# Reading a helical interface, one substitution at a time

The target is a type I restriction modification DNA specificity domain-containing protein from *Limosilactobacillus reuteri*, possibly one domain of a longer chain. Proteins of this family help restriction enzymes recognise particular DNA sequences.

Target sequence: MVSEVQILKLSAIAHTYLGLNSQEIRKFSQDDVYSSDDLNKDLSLGGKDANRPHKEKYKVHAGDVVMHLMSNQAAVVSQKSDGKIISQRIMKLDIDPRKVNNWYLCYLLNESNTIKHQAFQAMEGSILRHLAISNIRDFSIELPPLQRQKEIGEMYRKYLINERLLEVKKQLIRKSVLNVLNKMNNDKENENG

Starting binder, a 63-residue minibinder: MEEVSRLMDELIAVNMKNPNGDKKARKRVRKLLSELQKAAKKDGAEELVAEFVSLLREQFFGD

Computed backbone of the complex, before any changes:
């Protein structure tokens, strides 16, 4: 006999905030503002920081879950981005870490087929074809027990680190091959010296 | 570069198989990282492997 699975709205497990508008964000230096590059780096760093609830609405701290509303990509904030200010392009998702694991939520937002489907439907129904915070709040999710979330979140975090390790190796191979090709191209041209 | 590539493959495999980083895996990673850095120095690839080394050190030792 299959147990019933409880479906929740994302808003039932996370409180969502947008960052500061363009006028307010201009008051801060570029280095103090959380960028899409920061988000991409944080995702690949795979930081182990637990989520720690805090009251700073427009700041992020290590372990916070964020999502970029243009790329629809989520990340867990690393120590390198701790204390940065977010703009309206970035949504912060405040969770109760006793109920929701941060890396599990990041996994759901980035990789869940049901969330991808809901995001696609929401964008097709909008004039601007962009995901609004209200659409994300209405996403339906299935939330497993916290221990299962931690297992999945840890595997996802490790997977992302592994992807970055493979990318670094790819860059090494590229540089090695291109150096060989450069030497081959130059050997004939150097015979005139 | 063959030795650097081989050592990177071994380290990737250890990372995939040992998500909790037990004592045996940490000892193996420490040895392999030492070998990787030596091979990279010989090949002039120290900067290329620096991020790779840093990621694995953080993952297995918290450095």
């Amino acid at each position: 006999m299959v147990s019933e699975v409880q479906i929740l709205k994302l808003s039932a497990i996370a409180h969502t905030y947008l960052g500061l508008n363009s006028q307010e964000i201009r008051k801060f230096s570029q280095d103090d503002v959380y960028s899409s590059d920061d988000l991409n780096k944080d995702l690949s760093l795979g930081g182990k920081d637990a989520n720690r609830p805090h009251k700073e609405k427009y700041k992020v701290h290590a372990g916070d879950v964020v999502m970029h509303l243009m790329s629809n990509q989520a990340a867990v904030v690393s120590q390198k981005s701790d204390g940065k200010i977010i703009s309206q392009r970035i949504m912060k998702l405040d969770i109760d870490p006793r109920k929701v694991n941060n890396w599990y939520l990041c996994y759901l937002l980035n990789e869940s087929n049901t969330i991808k489907h809901q995001a696609f439907q929401a964008m097709e129904g909008s004039i601007l074809r962009h995901l609004a915070i209200s659409n994300i709040r209405d996403f339906s999710i299935e939330l497993p027990p916290l221990q299962r979330q931690k297992e999945i979140g840890e595997m996802y975090r490790k997977y992302l680190i592994n992807e970055r390790l493979l990318e670094v190796k790819k860059q090494l191979i590229r540089k090695s091959v291109l150096n060989v090709l450069n030497k081959m191209n130059n050997d004939k041209e150097n015979e005139n010296g | 570069m063959e030795e650097v590539s081989r050592l990177m493959d071994e380290l990737i495999a250890v990372n995939m198989k040992n998500p909790n980083g037990d004592k045996k895996a940490r000892k193996r990673v420490r040895k392999l990282l030492s070998e990787l850095q030596k091979a990279a120095k010989k090949d002039g690839a120290e900067e290329l492997v620096a991020e790779f080394v840093s990621l694995l050190r953080e993952q297995f030792f918290g450095d």

Nothing here was measured: the structures and the binding effects are all computational predictions.

## The site

The binder sits mainly on target helices, along a stretch from Glu154 to Ser176, with Lys48 reached from a nearby loop. This surface mixes greasy residues (Ile161, Leu165, Leu166, Val168, Leu172) with many positive ones (Arg157, Lys158, Arg164, Lys169, Lys175).

Two binder helices do most of the work. On helix 1, Met8, Ile12 and Asn15 pack against the target, while Asp9 forms a salt bridge with target Lys169. On helix 3, Phe52, Leu55 and Leu56 cover target Leu165, and Glu51 pairs with target Arg164. Gln59, near the end of that helix, hydrogen-bonds to target Arg157, and its backbone bonds to Lys48.

Each candidate below is compared with the template, the best design so far. Try to guess each answer before reading on.

## Q59E

Can you tell me whether Q59E improves or worsens binding to the target? It improves it, by a large predicted margin, and Glu59 joins the template. Gln59 hydrogen-bonds to target Arg157; Glu59 forms salt bridges with both Arg157 and Lys158, and also packs on Lys158 and Ile161. The backbone bond to Lys48 stays. A negative charge probably suits this positive patch, even with target Glu154 close by.

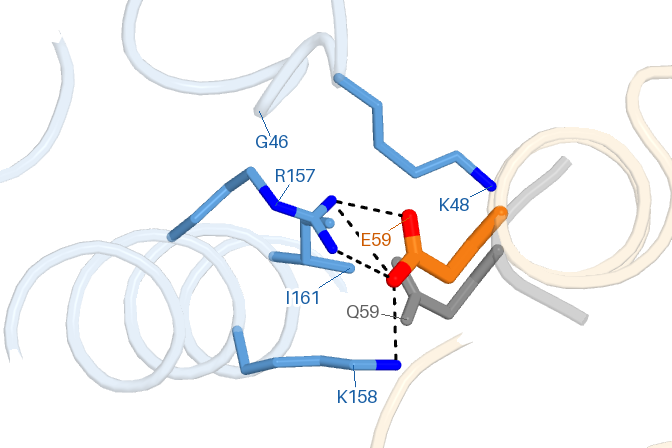
Close-up of Q59E with target residues Lys48, Arg157, Lys158 and Ile161; the old side chain is gray, the new one orange and the target's residues blue. Throughout, dashed lines are the polar contacts of just the one model drawn; the discussion ignores those that don't recur across predictions.

## N15L

Is N15L likely to be harmful to binding? Yes, it is predicted to weaken it, so the template keeps Asn15. On helix 1, Asn15 hydrogen-bonds to target Lys158 and Asn162. Leu15 packs on Lys158 and keeps a backbone bond to it, but the link to Asn162 is gone. The likely reason is polarity: leucine's side chain cannot hydrogen-bond.

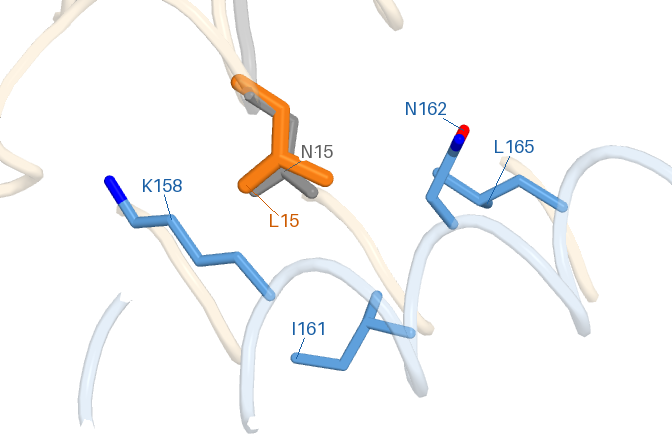
Close-up of N15L with target residues Lys158, Ile161, Asn162 and Leu165.

## M16I

Would M16I be a step backward for this binder? No, more like standing still: predicted binding is about the same, and the template keeps Met16. This helix 1 residue packs on target Lys158 and Tyr159, whereas Ile16 packs on Lys158 and Asn162. One greasy side chain replaces another, which may be why little changes.

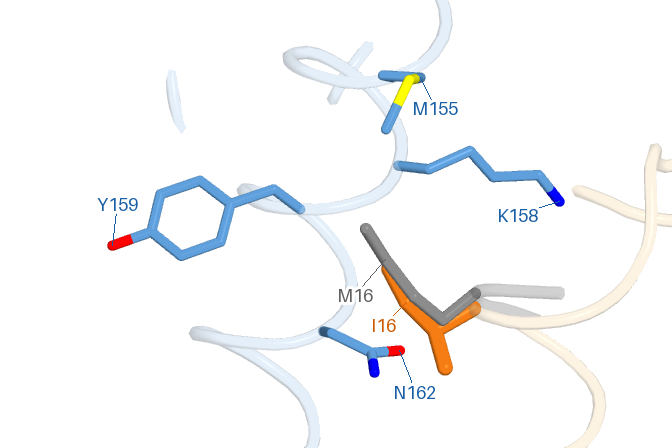
Close-up of M16I with target residues Met155, Lys158, Tyr159 and Asn162.

## N15D + E51Q + E58Q

Categorise N15D + E51Q + E58Q: affinity-enhancing, affinity-reducing, or affinity-neutral? Affinity-reducing, by prediction, and the template is unchanged. Asp15 gains a salt bridge with target Lys158 but loses the hydrogen bond to Asn162. On helix 3, Gln51 keeps only a hydrogen bond to Arg164 where Glu51 had a salt bridge, and Gln58 bonds to the backbone of target Leu45. Removing negative charge opposite a positive surface may cost something, but the three substitutions cannot be separated.

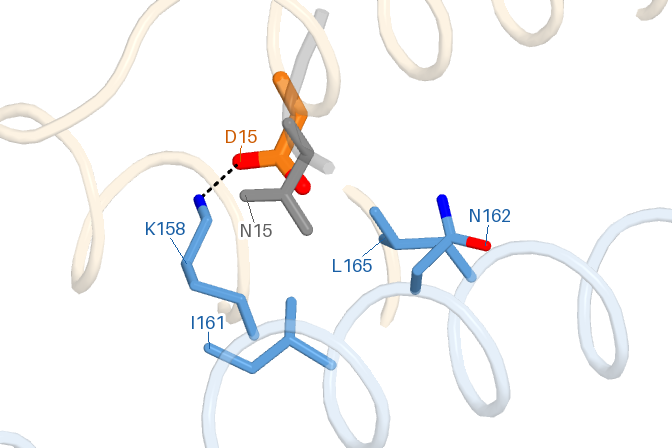
Close-up of N15D with target residues Lys158, Ile161, Asn162 and Leu165.

## I12W + N18G

Would you be so kind as to tell me whether the I12W + N18G variant binds the target more tightly or more loosely than the template does? More loosely, unfortunately, according to the prediction, so Ile12 and Asn18 stay. Trp12 still packs on target Leu165 and Leu166, and adds packing and a side-chain hydrogen bond at Asn162. Residue 18, in the loop after helix 1, makes only slight contact with Lys158 either way. The listed contacts don't explain the loss; tryptophan's extra bulk may fit poorly.

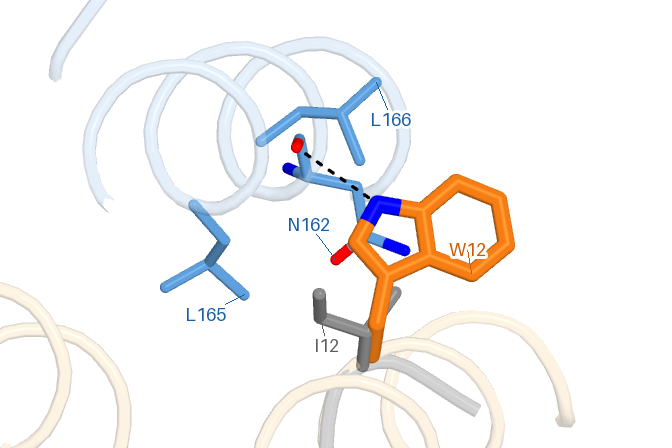
Close-up of I12W with target residues Asn162, Leu165 and Leu166.

## F52W

Quick sanity check on F52W: gain, loss, or wash? Loss, and a large one in the predictions; the template keeps Phe52. This helix 3 residue packs on target Leu165 and Val168. Trp52 touches the same pair and even adds a hydrogen bond to the backbone of Leu165. Contacts alone therefore don't account for the drop, though the larger ring system may be too big for the space.

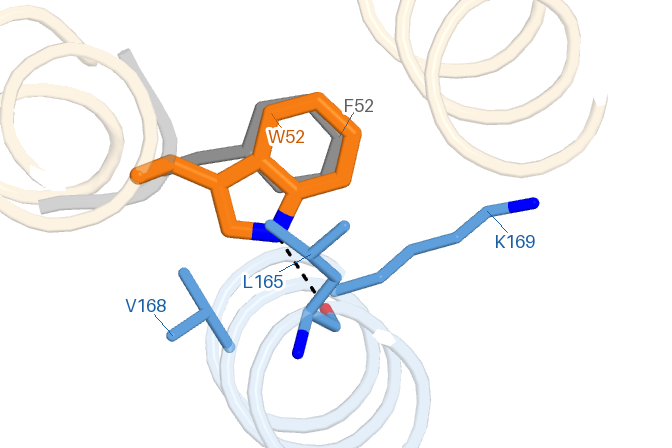
Close-up of F52W with target residues Leu165, Val168 and Lys169.

## L48I + F52M + L55F

Can you tell me whether L48I + F52M + L55F improves or worsens binding to the target? It worsens it, with a large predicted drop, and none of the three is kept. In the template, these helix 3 residues pack on target Leu172 and Lys175 (Leu48), Leu165 and Val168 (Phe52), and Arg164 and Leu165 (Leu55). The model gives no trustworthy placement for the variant, so its new contacts can't be read, nor can the blame be assigned.

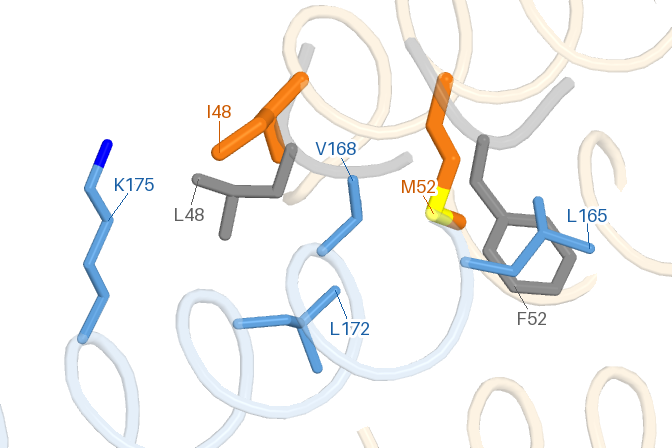
Close-up of F52M and L48I, with the variant laid onto the earlier design's pose, near target residues Leu165, Val168, Leu172 and Lys175.

## I12D + M16Q + F60W

Is I12D + M16Q + F60W likely to be harmful to binding? Yes, severely so in the predictions, and the template stands. Asp12 gives up packing on target Leu165 and Leu166 for a salt bridge with Lys169. Gln16 loses Met16's packing on Lys158 and Tyr159, and Trp60 has no lasting contact where Phe60 had a slight one. Placing polar groups against a greasy patch is a plausible cause, though the shares are unknown.

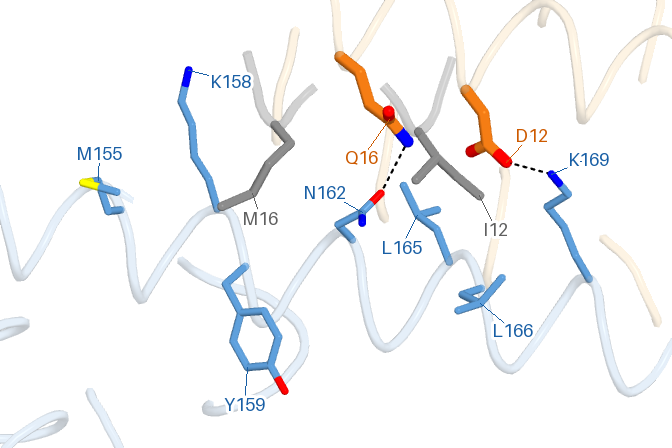
Close-up of I12D and M16Q with target residues Lys158, Tyr159, Asn162, Leu165, Leu166 and Lys169.

## M1Q + S5G + E59I

Would M1Q + S5G + E59I be a step backward for this binder? Yes, binding is predicted to worsen greatly, and the template does not change. Gln1 swaps packing on target Leu172 for a hydrogen bond to Ser176, while Gly5 loses the hydrogen bond to Lys169. Ile59 keeps its packing on Ile161 but loses the salt bridges with Arg157 and Lys158 and the backbone bond to Lys48. The lost charge probably matters, but three changes came together.

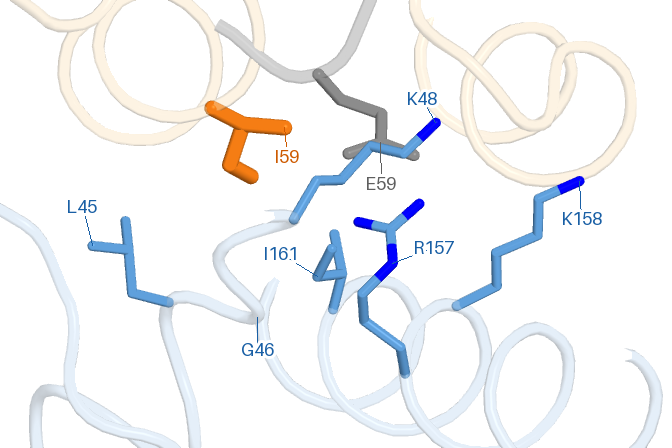
Close-up of E59I with target residues Lys48, Arg157, Lys158 and Ile161.

## V4I + L55F

Categorise V4I + L55F: affinity-enhancing, affinity-reducing, or affinity-neutral? Affinity-reducing, the predictions say, so Val4 and Leu55 remain. Residue 4 touches target Leu172 only lightly before and after, and residue 55 packs on Arg164 and Leu165 in both versions. The contacts don't explain the result; phenylalanine's larger size at position 55 is one possibility.

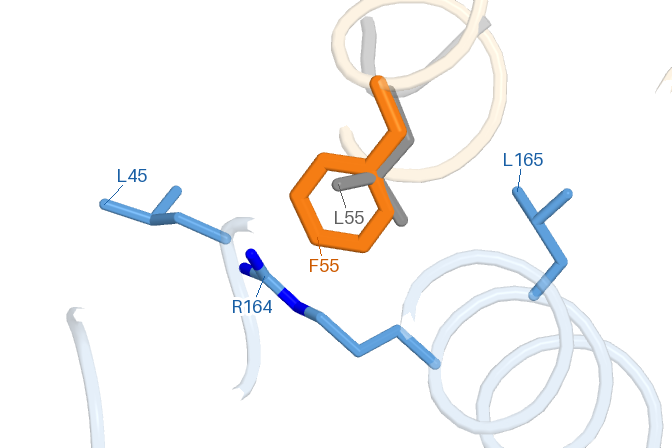
Close-up of L55F with target residues Leu45, Arg164 and Leu165.

## N18L + E59I

Would you be so kind as to tell me whether the N18L + E59I variant binds more tightly or more loosely than the template? Much more loosely, by prediction, and the template is retained. Leu18 gains a backbone hydrogen bond to target Lys158. Ile59, however, again lacks the salt bridges with Arg157 and Lys158 and the backbone bond to Lys48. A neutral side chain facing two positive ones likely contributes, though this pair doesn't isolate it.

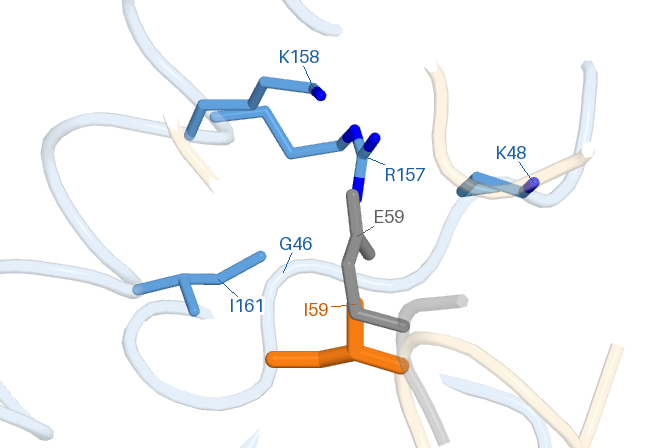
Close-up of E59I with target residues Lys48, Arg157, Lys158 and Ile161.

## M16I + G21F + L48E

Quick sanity check on M16I + G21F + L48E: gain, loss, or wash? Gain, in the predictions, and all three enter the template. Ile16 packs on target Lys158 and Tyr159, as Met16 did. Phe21, in a loop, has no steady target contact, and neither did Gly21. Glu48 still packs on Leu172 and Lys175 and adds a salt bridge with Lys175. That opposite-charge pairing is a reasonable explanation, since M16I alone was neutral, but G21F's share is untested.

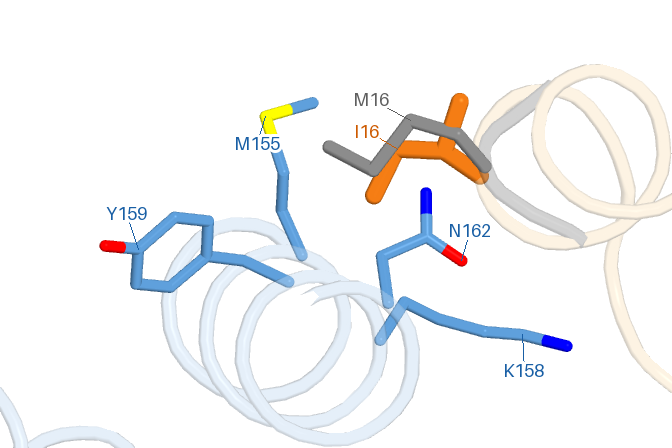
Close-up of M16I with target residues Met155, Lys158, Tyr159 and Asn162.

## P19L

Can you tell me whether P19L improves or worsens binding to the target? It worsens it, by prediction, and Pro19 stays. Leu19, in the loop after helix 1, packs on target Lys158, which Pro19 only grazes. Meanwhile Asn15 loses its hydrogen bond to Lys158, Ile12 its backbone bond to Asn162, and Ile16 its packing on Lys158. The new greasy contact probably doesn't repay those losses.

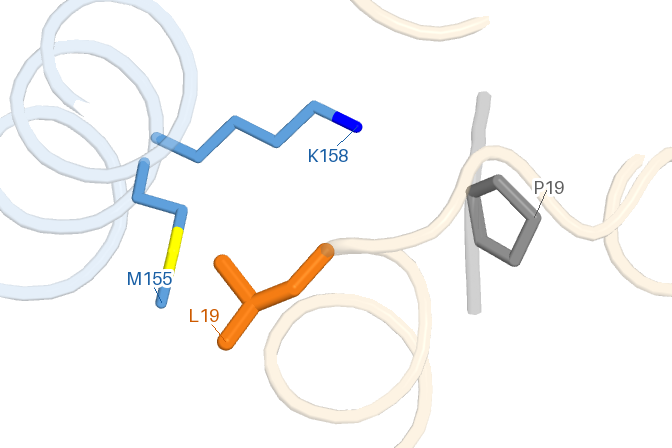
Close-up of P19L, with the old binder laid onto the new pose, near target residues Met155 and Lys158.

## N15A + E59F

Is N15A + E59F likely to be harmful to binding? Yes, with a large predicted loss, so Asn15 and Glu59 stay. Asn15 hydrogen-bonds to target Lys158 and Asn162, and Glu59 pairs with Arg157 and Lys158. Neither alanine nor phenylalanine has a side chain that can replace those polar links, a likely factor. The variant's placement is too uncertain to show which change hurts more.

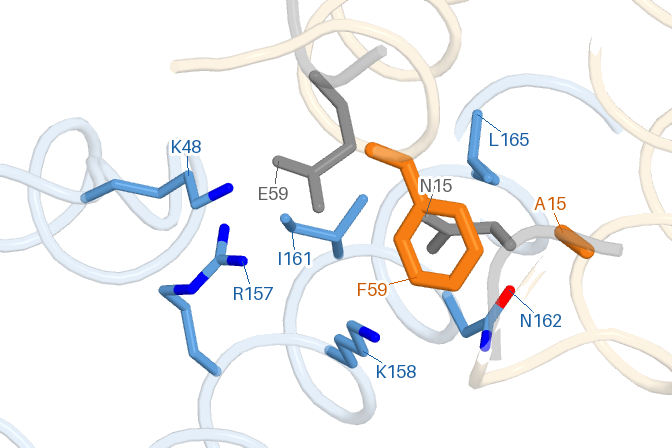
Close-up of E59F and N15A with target residues Lys48, Arg157, Lys158, Ile161, Asn162 and Leu165.

## L55I + L56I

Would L55I + L56I be a step backward for this binder? No, a step forward in the predictions, and both isoleucines join the template. Ile55 packs on target Arg164 and Leu165, and Ile56 on Leu165, just as the leucines did. Elsewhere, Glu51 even loses its salt bridge with Arg164, while Asn20 gains a hydrogen bond to Lys158. The contacts don't clearly explain the gain, and the two changes can't be separated.

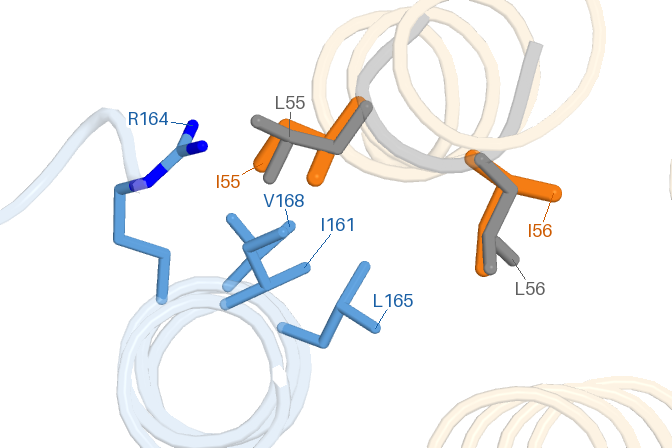
Close-up of L55I and L56I with target residues Ile161, Arg164, Leu165 and Val168.

## M8F

Categorise M8F: affinity-enhancing, affinity-reducing, or affinity-neutral? Affinity-reducing, by prediction, and Met8 stays. Phe8 packs on target Lys169 and Leu172, just as Met8 does. Around it, though, Ser5 loses its hydrogen bond to Lys169 and Asn20 its bond to Lys158. The bulkier, stiffer ring may disturb its neighbours.

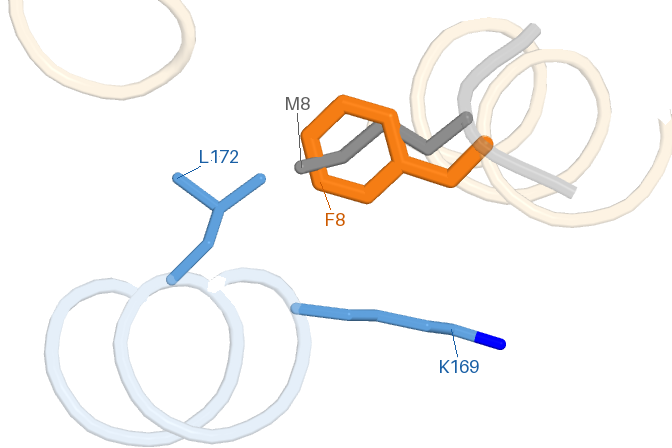
Close-up of M8F with target residues Lys169 and Leu172.

## The resulting design

The best design overall is the template after L55I + L56I. It differs from the start by Q59E, M16I, G21F, L48E, L55I and L56I, and is predicted to bind far better.

Final binder: MEEVSRLMDELIAVNIKNPNFDKKARKRVRKLLSELQKAAKKDGAEEEVAEFVSIIREEFFGD

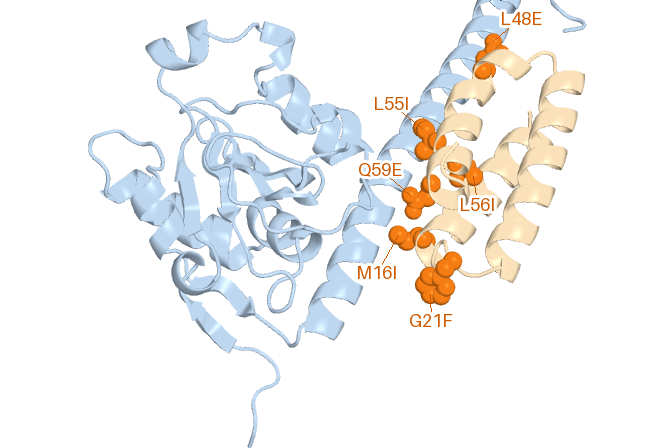
The whole final complex, with the target pale blue, the binder pale orange and the side chains that differ from the start shown as orange spheres.

## What this target wants from a binder

The predictions favor negative charge where the target is positive. Position 59 is the clearest case: glutamate, facing Arg157 and Lys158, beats glutamine on its own, and every candidate with isoleucine or phenylalanine there fares much worse, though always alongside other changes. Glutamate at 48, near Lys175, arrived in a winning group, so its credit is shared. Asp9 pairs with Lys169 throughout and was never varied.

Position 15 favors asparagine, which links to Lys158 and Asn162. Leucine alone is worse there, and aspartate and alanine appear only in losing groups.

The greasy positions want side chains of the right size, not simply bigger ones. Phe52 suits Leu165 and Val168 better than tryptophan does, and Met8 is favored over phenylalanine. Ile12 looks well placed on Leu165 and Leu166, though its replacements were tested only in groups. At 55, isoleucine came with a gain and phenylalanine only with losses, again in company. Position 16 tolerates methionine or isoleucine.

Avoid, then, removing the charge at 59, enlarging side chains at 8 or 52, and replacing Pro19 with leucine. Be wary, too, of counting contacts: several weaker candidates kept the old ones or even added more.